Side-chain substitutions in a minibinder against a TY-Chap domain protein

The target is a TY-Chap N-terminal domain-containing protein from Methylobacterium: MTGPRRSFVAAALALLLAQAAEAAPTPRDQFVTDHLCAVRTRLTHIHERGPRDTSRNRFLVVAIRGEPQSYVQCIFVDEDRTMLCEASSGAYRDRDDSGIRRHLRPEAVAALHRLGFSQPDPKSNFQRTVDLGMPPDLDIPARLILTALFDAYDGAGAQALDMHAPMAGGEPACGVASAGRSEPMTTM

The starting design is a helical minibinder of 65 residues: MSEEQKELMEGQIQFLAKYIIEEAKKGNFKQAKNALKELIEKFGKEKVSKEVFKAYEEAKKELKK

Computed backbone of the complex, before any changes:
């Protein structure tokens, strides 16, 4: 009674747990999902303020909280058909915290390259333009910003983001998990 | 440098100025001083001082509401 039936039940339970694990979002997917609404909403608000000749500071800066040099920023260009996006070079950090922040690690540079960023010279920010389509799909740049923060700037270790959009209105209506709060999506 | 790149640079200065003021408010004066020094080295004292003062005045308004 205990031998084959216990082994069969244990194997069935392991298969069910494996299927549930395969369906679960990765930490990267969770990070993007947790912050997407807040980033998109801020980009939407900036876009809706009107064109460049009647609205200034049409950009968003998103940084790892407490790490203001770990940022990605994008500005609307070309009548909001594209965004110019920049990711921090790290070159302006004069001191190293045991190799984390003096220069971007090779893995971070590789991540930015995979995301289509390039660096015109070693001291410049990494740059990429982003086509938005017509009408603009602001999830495109929002996902890029968040993916770059996670892949290159250790977003997995960060609990919150800081966002800067001059003359932006109040906080976005994204429920409990609004970006820029000290409370991340975790309930702990 | 394009006008858009200049605006991004100004955005970076504004963001870091706000960070400096918030760290000082928390009593994290070493971090605030280091960030201020780096910002001055990167962008020059005059522009940075203007933006830091603006962030300070904005922080004062938030405390009074």
């Amino acid at each position: 009674m205990t031998g084959p039936r216990r082994s069969f039940v244990a194997a069935a339970l392991a298969l069910l747990l494996a299927q549930a694990a395969e369906a679960a979002p990765t930490p990267r997917d969770q990070f993007v999902t947790d912050h997407l609404c807040a980033v998109r909403t801020r980009l939407t608000h900036i876009h809706e303020r009107g064109p460049r000749d009647t609205s200034r500071n049409r950009f968003l800066v998103v940084a790892i909280r407490g790490e203001p040099q770990s940022y990605v920023q994008c500005i609307f260009v070309d009548e909001d058909r594209t965004m110019l996006c920049e990711a921090s070079s790290g070159a302006y950090r004069d001191r190293d915290d045991s190799g984390i922040r003096r220069h971007l690690r090779p893995e971070a540079v590789a991540a930015l390259h995979r995301l289509g960023f390039s660096q015109p010279d070693p001291k410049s920010n990494f740059q990429r333009t982003v086509d938005l389509g017509m009408p603009p799909d602001l999830d495109i740049p929002a996902r890029l910003i968040l993916t770059a923060l996670f892949d290159a700037y250790d977003g997995a270790g960060a609990q919150a983001l800081d966002m800067h959009a001059p003359m932006a209105g109040g906080e976005p209506a994204c429920g409990v998990a609004s970006a820029g709060r000290s409370e991340p999506m975790t309930t702990m | 440098m394009s006008e858009e790149q200049k605006e991004l640079m100004e955005g970076q200065i504004q963001f870091l100025a706000k960070y400096i003021i918030e760290e000082a408010k928390k009593g994290n004066f070493k971090q605030a001083k280091n960030a201020l020094k780096e910002l001055i080295e990167k962008f020059g004292k005059e522009k940075v001082s203007k933006e830091v003062f603006k962030a300070y005045e904005e922080a004062k308004k938030e405390l009074k509401k």

The site is a face of β-strands bordered by loops. Along the binder's first helix, Glu4 and Glu7 lie near the target's Arg52 and Ile75, and Leu8 rests on its Phe59, Gln73, Ile75, Leu84 and Glu86. Farther along, Phe15 sits among the target's Val61, Ala63, Pro68, Asp162 and His164.

All structures and binding outcomes here are computed predictions, not measurements. Each trial modifies the working design, the best one so far, and is compared with it.

Trial 1 makes Leu16→Ile/Tyr19→Thr/Glu41→Ser, and predicted binding is reduced. The binder's Leu16 and Tyr19 both lean on the target's Pro68, while Glu41 has no steady partner. The variant cannot be placed reliably. Poorer cover of the proline may contribute, as may the lower helix preference of β-branched side chains.

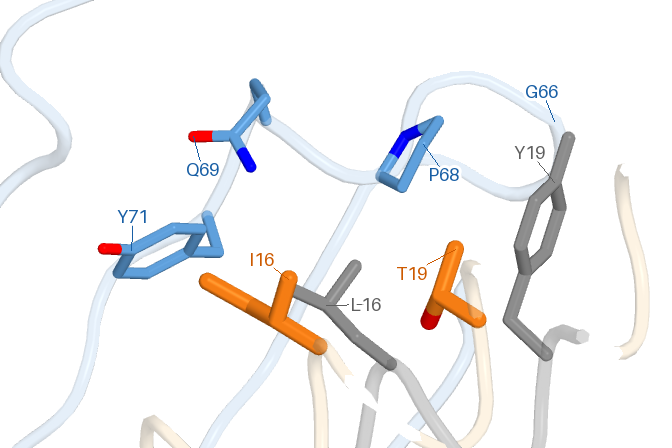
Leu16→Ile and Tyr19→Thr near Pro68, with old side chains in gray, new ones in orange and target residues in blue. These views use one predicted model apiece and draw its polar contacts as dashes; the text follows the consensus of the predictions, so the two can differ.

In trial 2, Leu8→Ile/Gln14→Lys/Tyr19→Asn is predicted to be severely damaging. The substitutions disturb Leu8's seat on the strands, Gln14's hydrogen bond to the target's His164 and Tyr19's contact with its Pro68. No dependable binding arrangement emerges, and their effects cannot be separated.

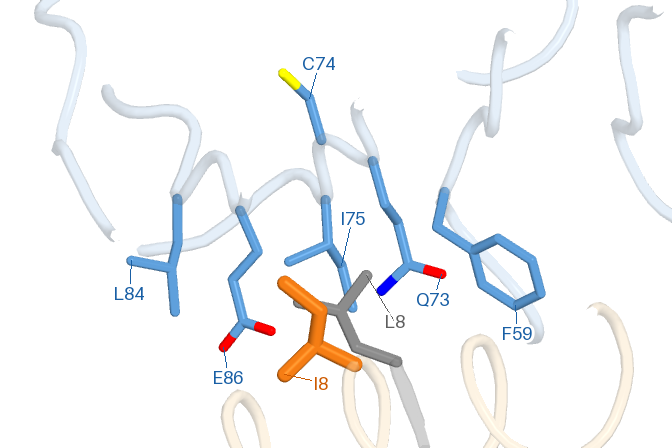
Leu8→Ile beside the target's Phe59, Gln73, Ile75 and Leu84.

Trial 3 tests Glu3→Asp/Lys18→Arg, which reduces predicted binding. Glu3 only grazes the target's Arg52, and neither Asp3 nor the original Lys18 has a steady partner. Arg18 forms a salt bridge with the target's Glu86 and a hydrogen bond to its Tyr92, but the binder now docks differently. Attractive new contacts need not make a better interface overall.

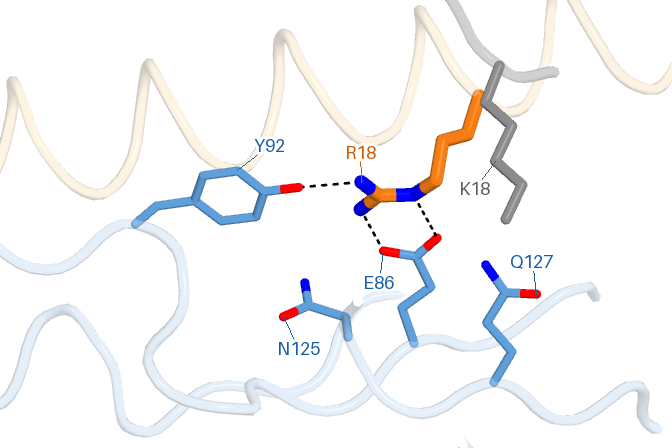
Lys18→Arg near the target's Glu86 and Tyr92, with the old binder laid onto the new pose.

With Gly11→Asn in trial 4, predicted binding is reduced. The glycine lightly brushes the target's Phe59, Val61 and His164. Asparagine settles against Phe59 and the binder shifts, gaining a hydrogen bond from Glu7 to the backbone of the target's Asn57. However, Glu7, Leu8 and Gln12 lose touch with the target's Ile75, Leu84 and Tyr71, respectively. The helix probably lies too close here to accommodate asparagine.

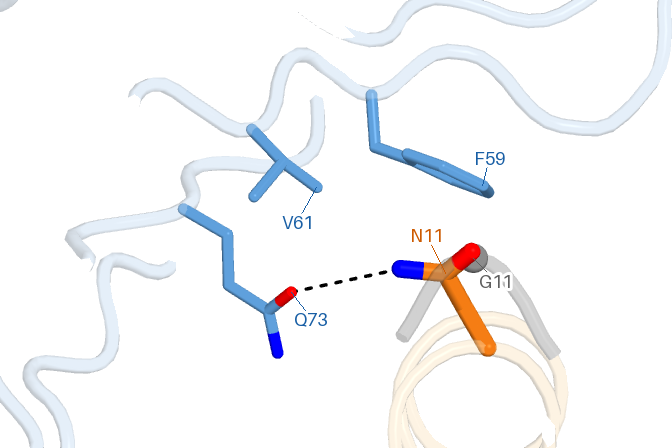
Gly11→Asn facing the target's Phe59, Val61 and Gln73.

Trial 5, Tyr19→Glu, is predicted to be damaging. The tyrosine rests on the target's Pro68, whereas the glutamate variant has no well-defined placement. A carboxylate is probably a poor partner for the nonpolar proline ring, and the target's nearby Asp162 may repel it.

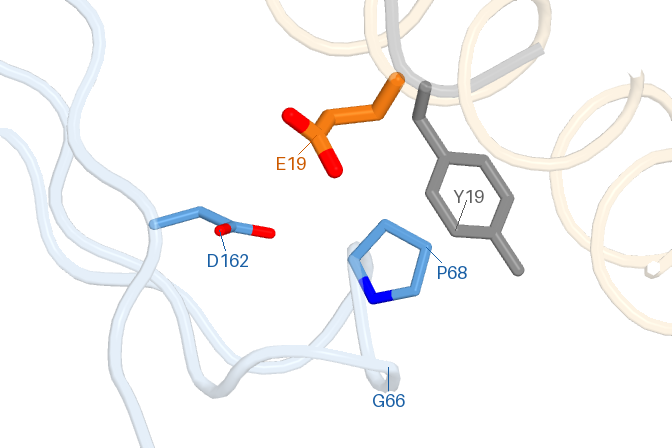
Tyr19→Glu near the target's Gly66, Pro68 and Asp162.

Predicted binding also falls in trial 6, with Glu10→Tyr. Glu10 has no consistent partner on the target, yet the variant's docking becomes uncertain. The contacts do not explain this result.

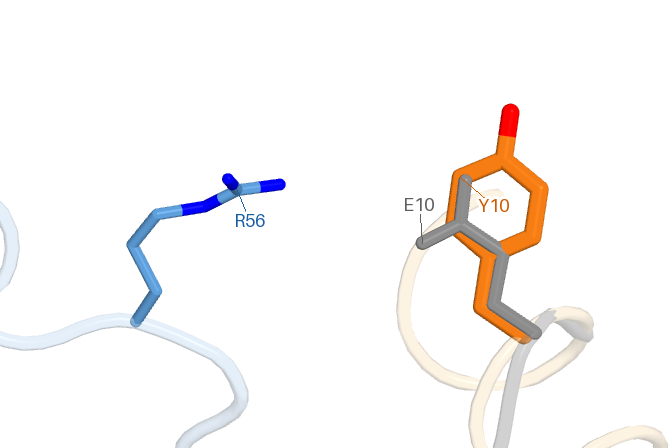
Glu10→Tyr near the target's Arg56.

Trial 7 combines Phe15→Ser/Tyr19→Val, and the pair is predicted to be damaging. Serine is too small to cover the patch that Phe15 occupies, from the target's Val61 to its His164, and valine has less reach toward Pro68 than tyrosine. Lost nonpolar contact is a plausible cause, though the variant cannot be positioned well enough to tell.

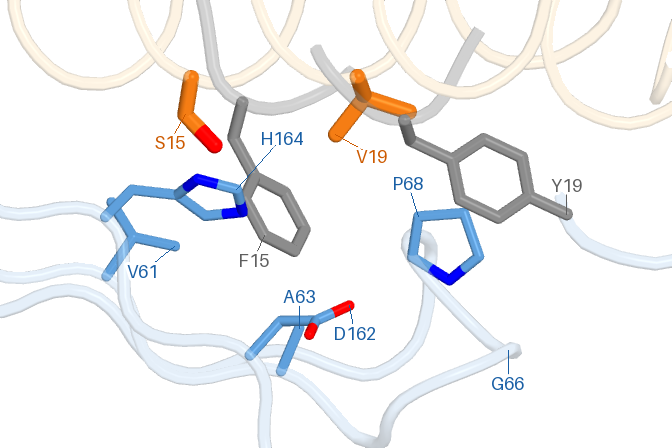
Phe15→Ser and Tyr19→Val by the target's Val61, Ala63, Pro68 and His164.

In trial 8, Glu3→Asp/Leu8→Asp/Phe15→His sharply reduces predicted binding. Glu3 is peripheral, but Leu8 and Phe15 each cover a broad patch of the target. Aspartate would bring a negative charge beside the target's Leu84 and Glu86, and histidine is smaller and more polar than phenylalanine. Either could explain why no convincing complex is found.

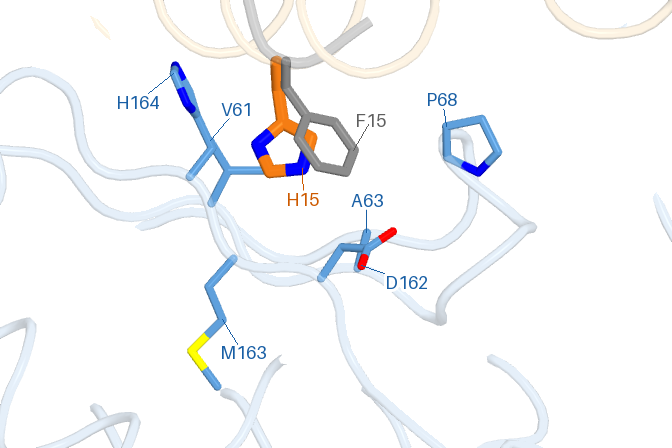
Phe15→His among the target's Val61, Ala63, Pro68 and His164, with the variant laid onto the earlier pose.

Trial 9 introduces Glu4→Leu/Glu7→Tyr/Leu8→Phe, and predicted binding is improved. The binder shifts. Where Glu4 met the target's Arg52, Ile75 and Val77, Leu4 lies against its Leu84. Tyr7 gives up the salt bridge to Arg52 and rests on the target's Ser55 and Arg56. Phe8 leaves Phe59 but keeps leucine's other partners, adds Cys85 and makes a hydrogen bond with Gln73 involving the backbone. Better nonpolar coverage of the strands may account for the gain.

All three substitutions enter the working design. In this arrangement the binder's Lys18 touches the target's His164, and its second helix contributes through Glu38 and Glu41, paired with the target's Arg101, and Lys42, against Tyr92.

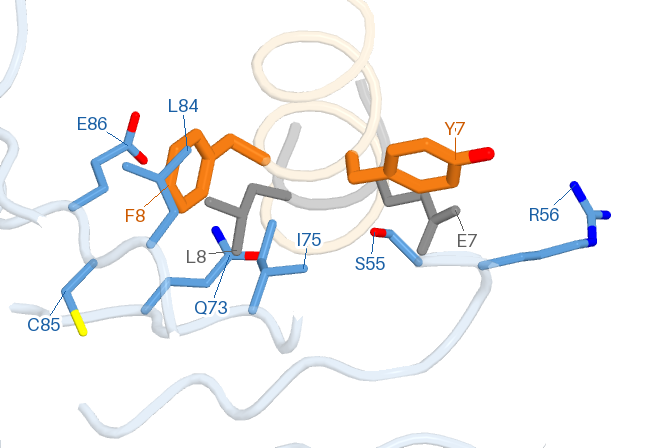
Leu8→Phe and Glu7→Tyr by the target's Ser55, Arg56, Gln73, Ile75 and Leu84.

Trial 10 makes the single reversion Phe8→Leu, which is predicted to be severely damaging. The ring's contacts around the target's Gln73, Ile75 and Leu84 give way to an uncertain docking. This isolates position 8: with Leu4 and Tyr7 present, phenylalanine matters greatly, probably because its broad, flat side chain fills the site better.

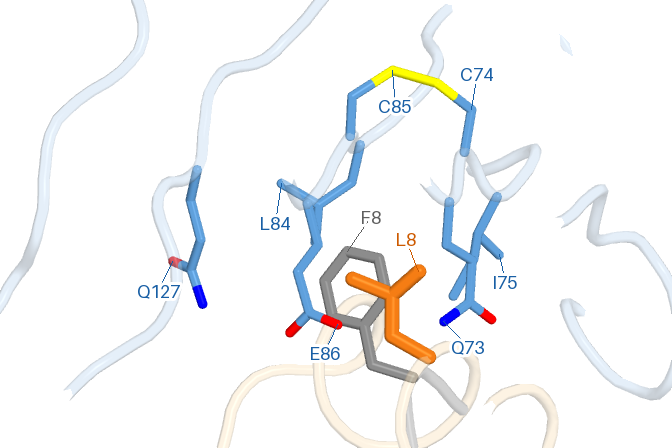
Phe8→Leu by the target's Gln73, Ile75, Leu84 and Glu86, with the variant laid onto the earlier pose.

For trial 11, Phe8→Tyr/Lys37→Arg/Lys42→Glu, predicted binding is greatly reduced. The binder adopts another pose, with Tyr8 on the target's Val61, Ala63, Tyr71 and His164, much of it previously Phe15's territory. Arg37 skims the target's Asp53, where lysine had no steady partner, and position 42 trades contact with Tyr92 for a hydrogen bond to Asn57. The added hydroxyl may not fit Phe8's site, but the charge reversal at 42 could also be responsible.

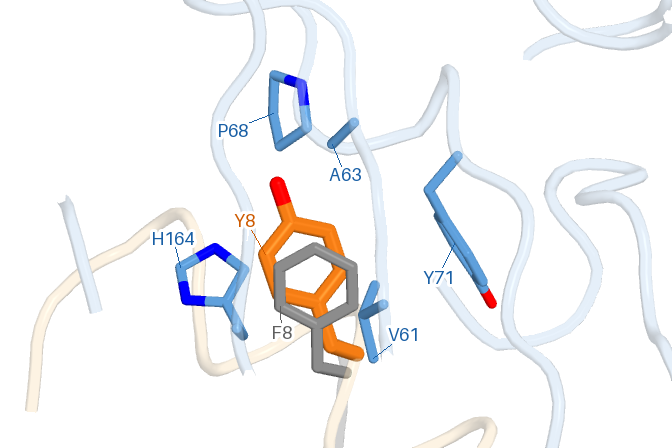
Phe8→Tyr near the target's Val61, Ala63, Tyr71 and His164, with the old binder laid onto the new pose.

Trial 12 makes Glu10→Tyr/Lys18→Ser/Tyr19→Asn, and predicted binding drops steeply. Position 10 remains marginal. Ser18 hardly reaches the target's His164, and Asn19 only grazes Pro68 and Asp162, where tyrosine lay against Gly66 and Pro68. The binder's Glu41 also loses its salt bridge to the target's Arg101. The shorter side chains appear to leave this end of the site poorly covered.

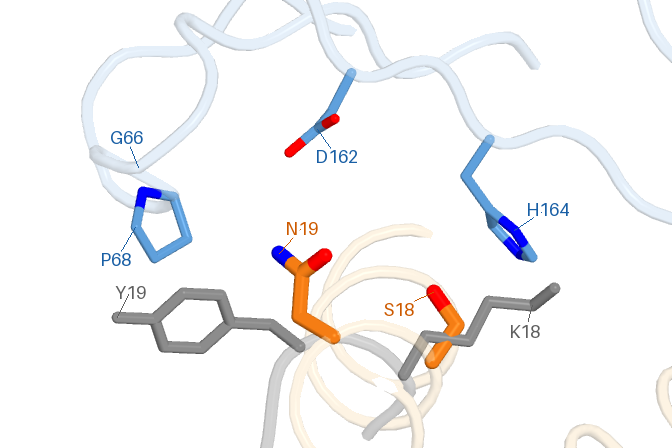
Tyr19→Asn and Lys18→Ser near the target's Pro68, Asp162 and His164.

The trial 13 set, Glu10→Met/Phe15→Glu/Glu38→Val, is predicted to be highly damaging. Glu10 has only fleeting contacts, but Phe15's replacement puts an acid on a largely nonpolar patch beside the target's Asp162, and valine cannot keep Glu38's salt bridge to Arg101. Both are plausible costs, and no reliable pose remains to distinguish them.

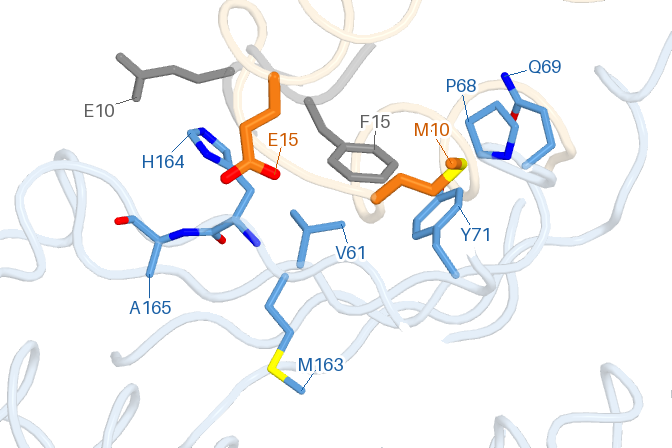
Phe15→Glu and Glu10→Met with the target's Val61, Pro68, Tyr71 and His164, the variant laid onto the earlier pose.

In trial 14, Tyr7→Glu/Phe8→Leu/Gln12→Glu leaves predicted binding much reduced. Glu7 exchanges the target's Ser55 and Arg56 for the original salt bridge with Arg52, and Leu8 keeps most of phenylalanine's partners apart from Cys85. Gln12 rested on the target's Tyr71, while Glu12 hydrogen bonds to both Tyr71 and Tyr92 but approaches the like charge of Glu86. That repulsion may add to the cost of losing Phe8, which trial 10 shows can be large by itself.

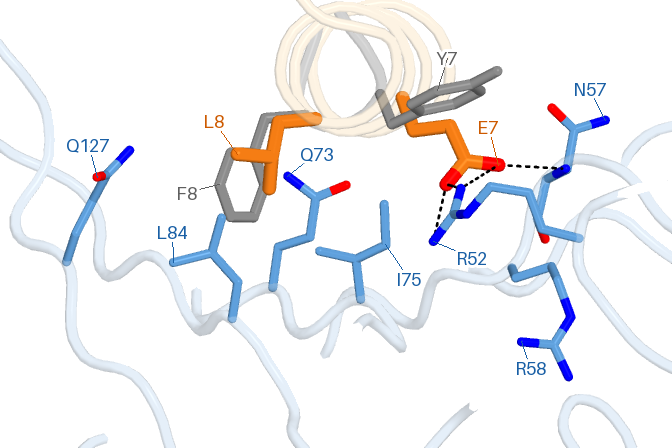
Phe8→Leu and Tyr7→Glu near the target's Arg52, Gln73, Ile75 and Leu84.

Trial 15, Tyr19→Leu/Ala35→Leu, is predicted to be advantageous. Leu19 lets go of the target's Gly66 but stays on Pro68, and Leu35 reaches the same proline from the second helix, where alanine had no steady contact. The binder's Gln12 gains a hydrogen bond to the target's Gln73, while Phe8 loses Cys85. Enclosing the proline with nonpolar side chains from both helices may explain the gain, although neither leucine is tested alone. Both join the working design.

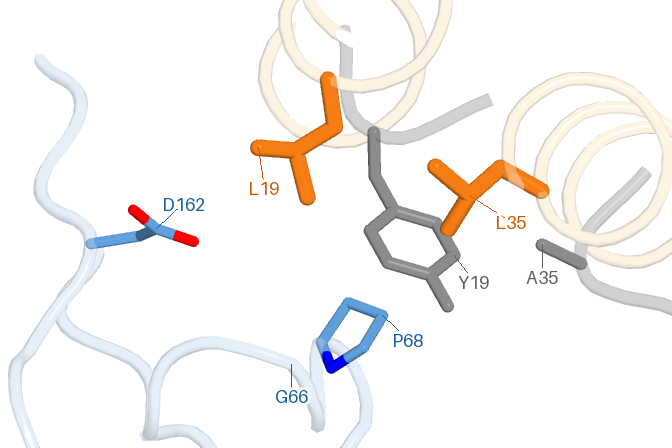
Tyr19→Leu and Ala35→Leu around the target's Pro68, with Gly66 and Asp162 nearby.

With Tyr7→Arg in trial 16, predicted binding is improved. Tyr7 at this stage touches the target's Ser55, Arg56 and Ile75. Arginine keeps Ser55 and Ile75 and adds a hydrogen bond to the backbone of Phe76, while the binder's Leu4 loses a contact with the target's Val77. Arginine's long stem can lie along the surface as its tip donates a hydrogen bond, which likely explains the benefit. Arg7 is carried forward.

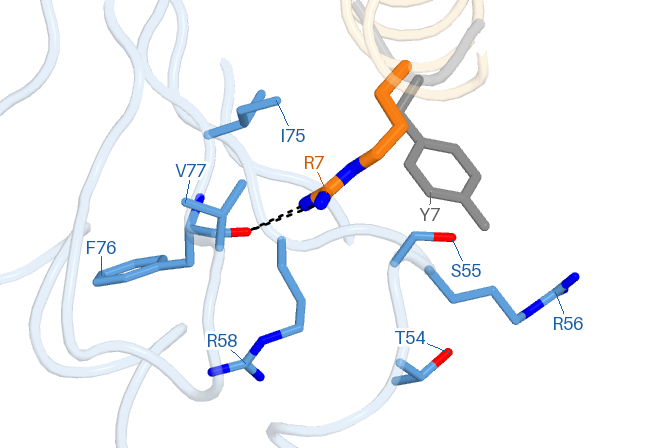
Tyr7→Arg beside the target's Ser55, Ile75 and Phe76.

Trial 17 makes Arg7→Lys/Leu19→Ala, and predicted binding is greatly reduced. The binder docks differently: Lys7 lies on the target's Tyr92, away from Phe76, and Ala19 meets Ile75, whereas Leu19 had come to rest on Asp162. Keeping the positive charge does not preserve the interface, though the loss of leucine's bulk may matter as much as the loss of arginine's guanidinium group.

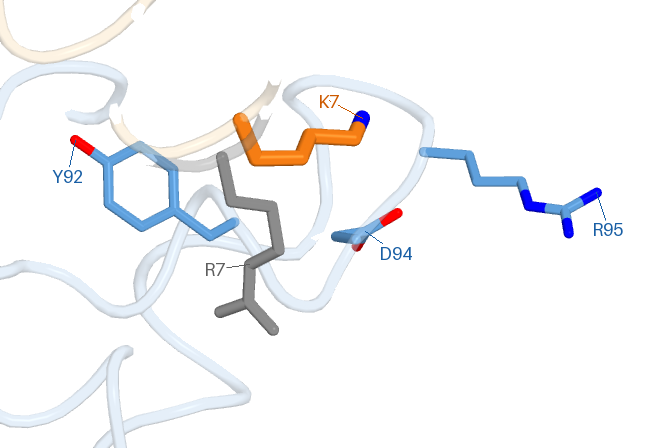
Arg7→Lys near the target's Tyr92, Asp94 and Arg95, with the old binder laid onto the new pose.

The best design overall comes from trial 16 and carries Glu4→Leu/Glu7→Arg/Leu8→Phe/Tyr19→Leu/Ala35→Leu. Its interface is modelled with confidence, and its predicted binding is greatly improved over the start: MSELQKRFMEGQIQFLAKLIIEEAKKGNFKQAKNLLKELIEKFGKEKVSKEVFKAYEEAKKELKK

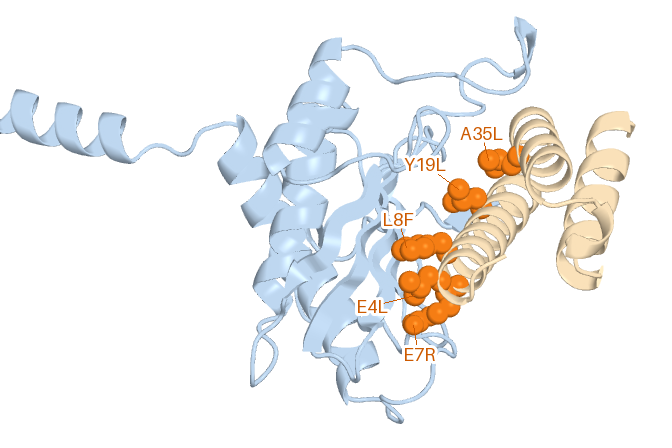
The final complex, with the target in pale blue, the binder in pale orange and side chains that differ from the start as orange spheres.

The predictions favor a binder that lays two phenylalanines on the target's strands. Phe8, over Gln73, Ile75, Leu84 and Glu86, has direct support from a single reversion. Phe15, over Val61, Ala63, Pro68 and His164, is replaced only in combinations, all unfavorable. At position 7 they favor arginine, which reaches the backbone of the target's Phe76. They also favor nonpolar side chains at 4, beside the target's Leu84, and at 19 and 35, around its Pro68 and Asp162, though these leucines are supported only in groups.

Polar contacts surround this core in the model. The binder's Gln14 and Lys18 engage the target's His164 region, while Glu38 and Glu41 finish beside its Gln69 and Arg95. The predictions argue for keeping position 11 small and avoiding short polar residues at 8, 15 and 19. They also discourage acids near the target's Glu86 and Asp162, and new polar contacts that come at the price of displacing the first helix from the strands.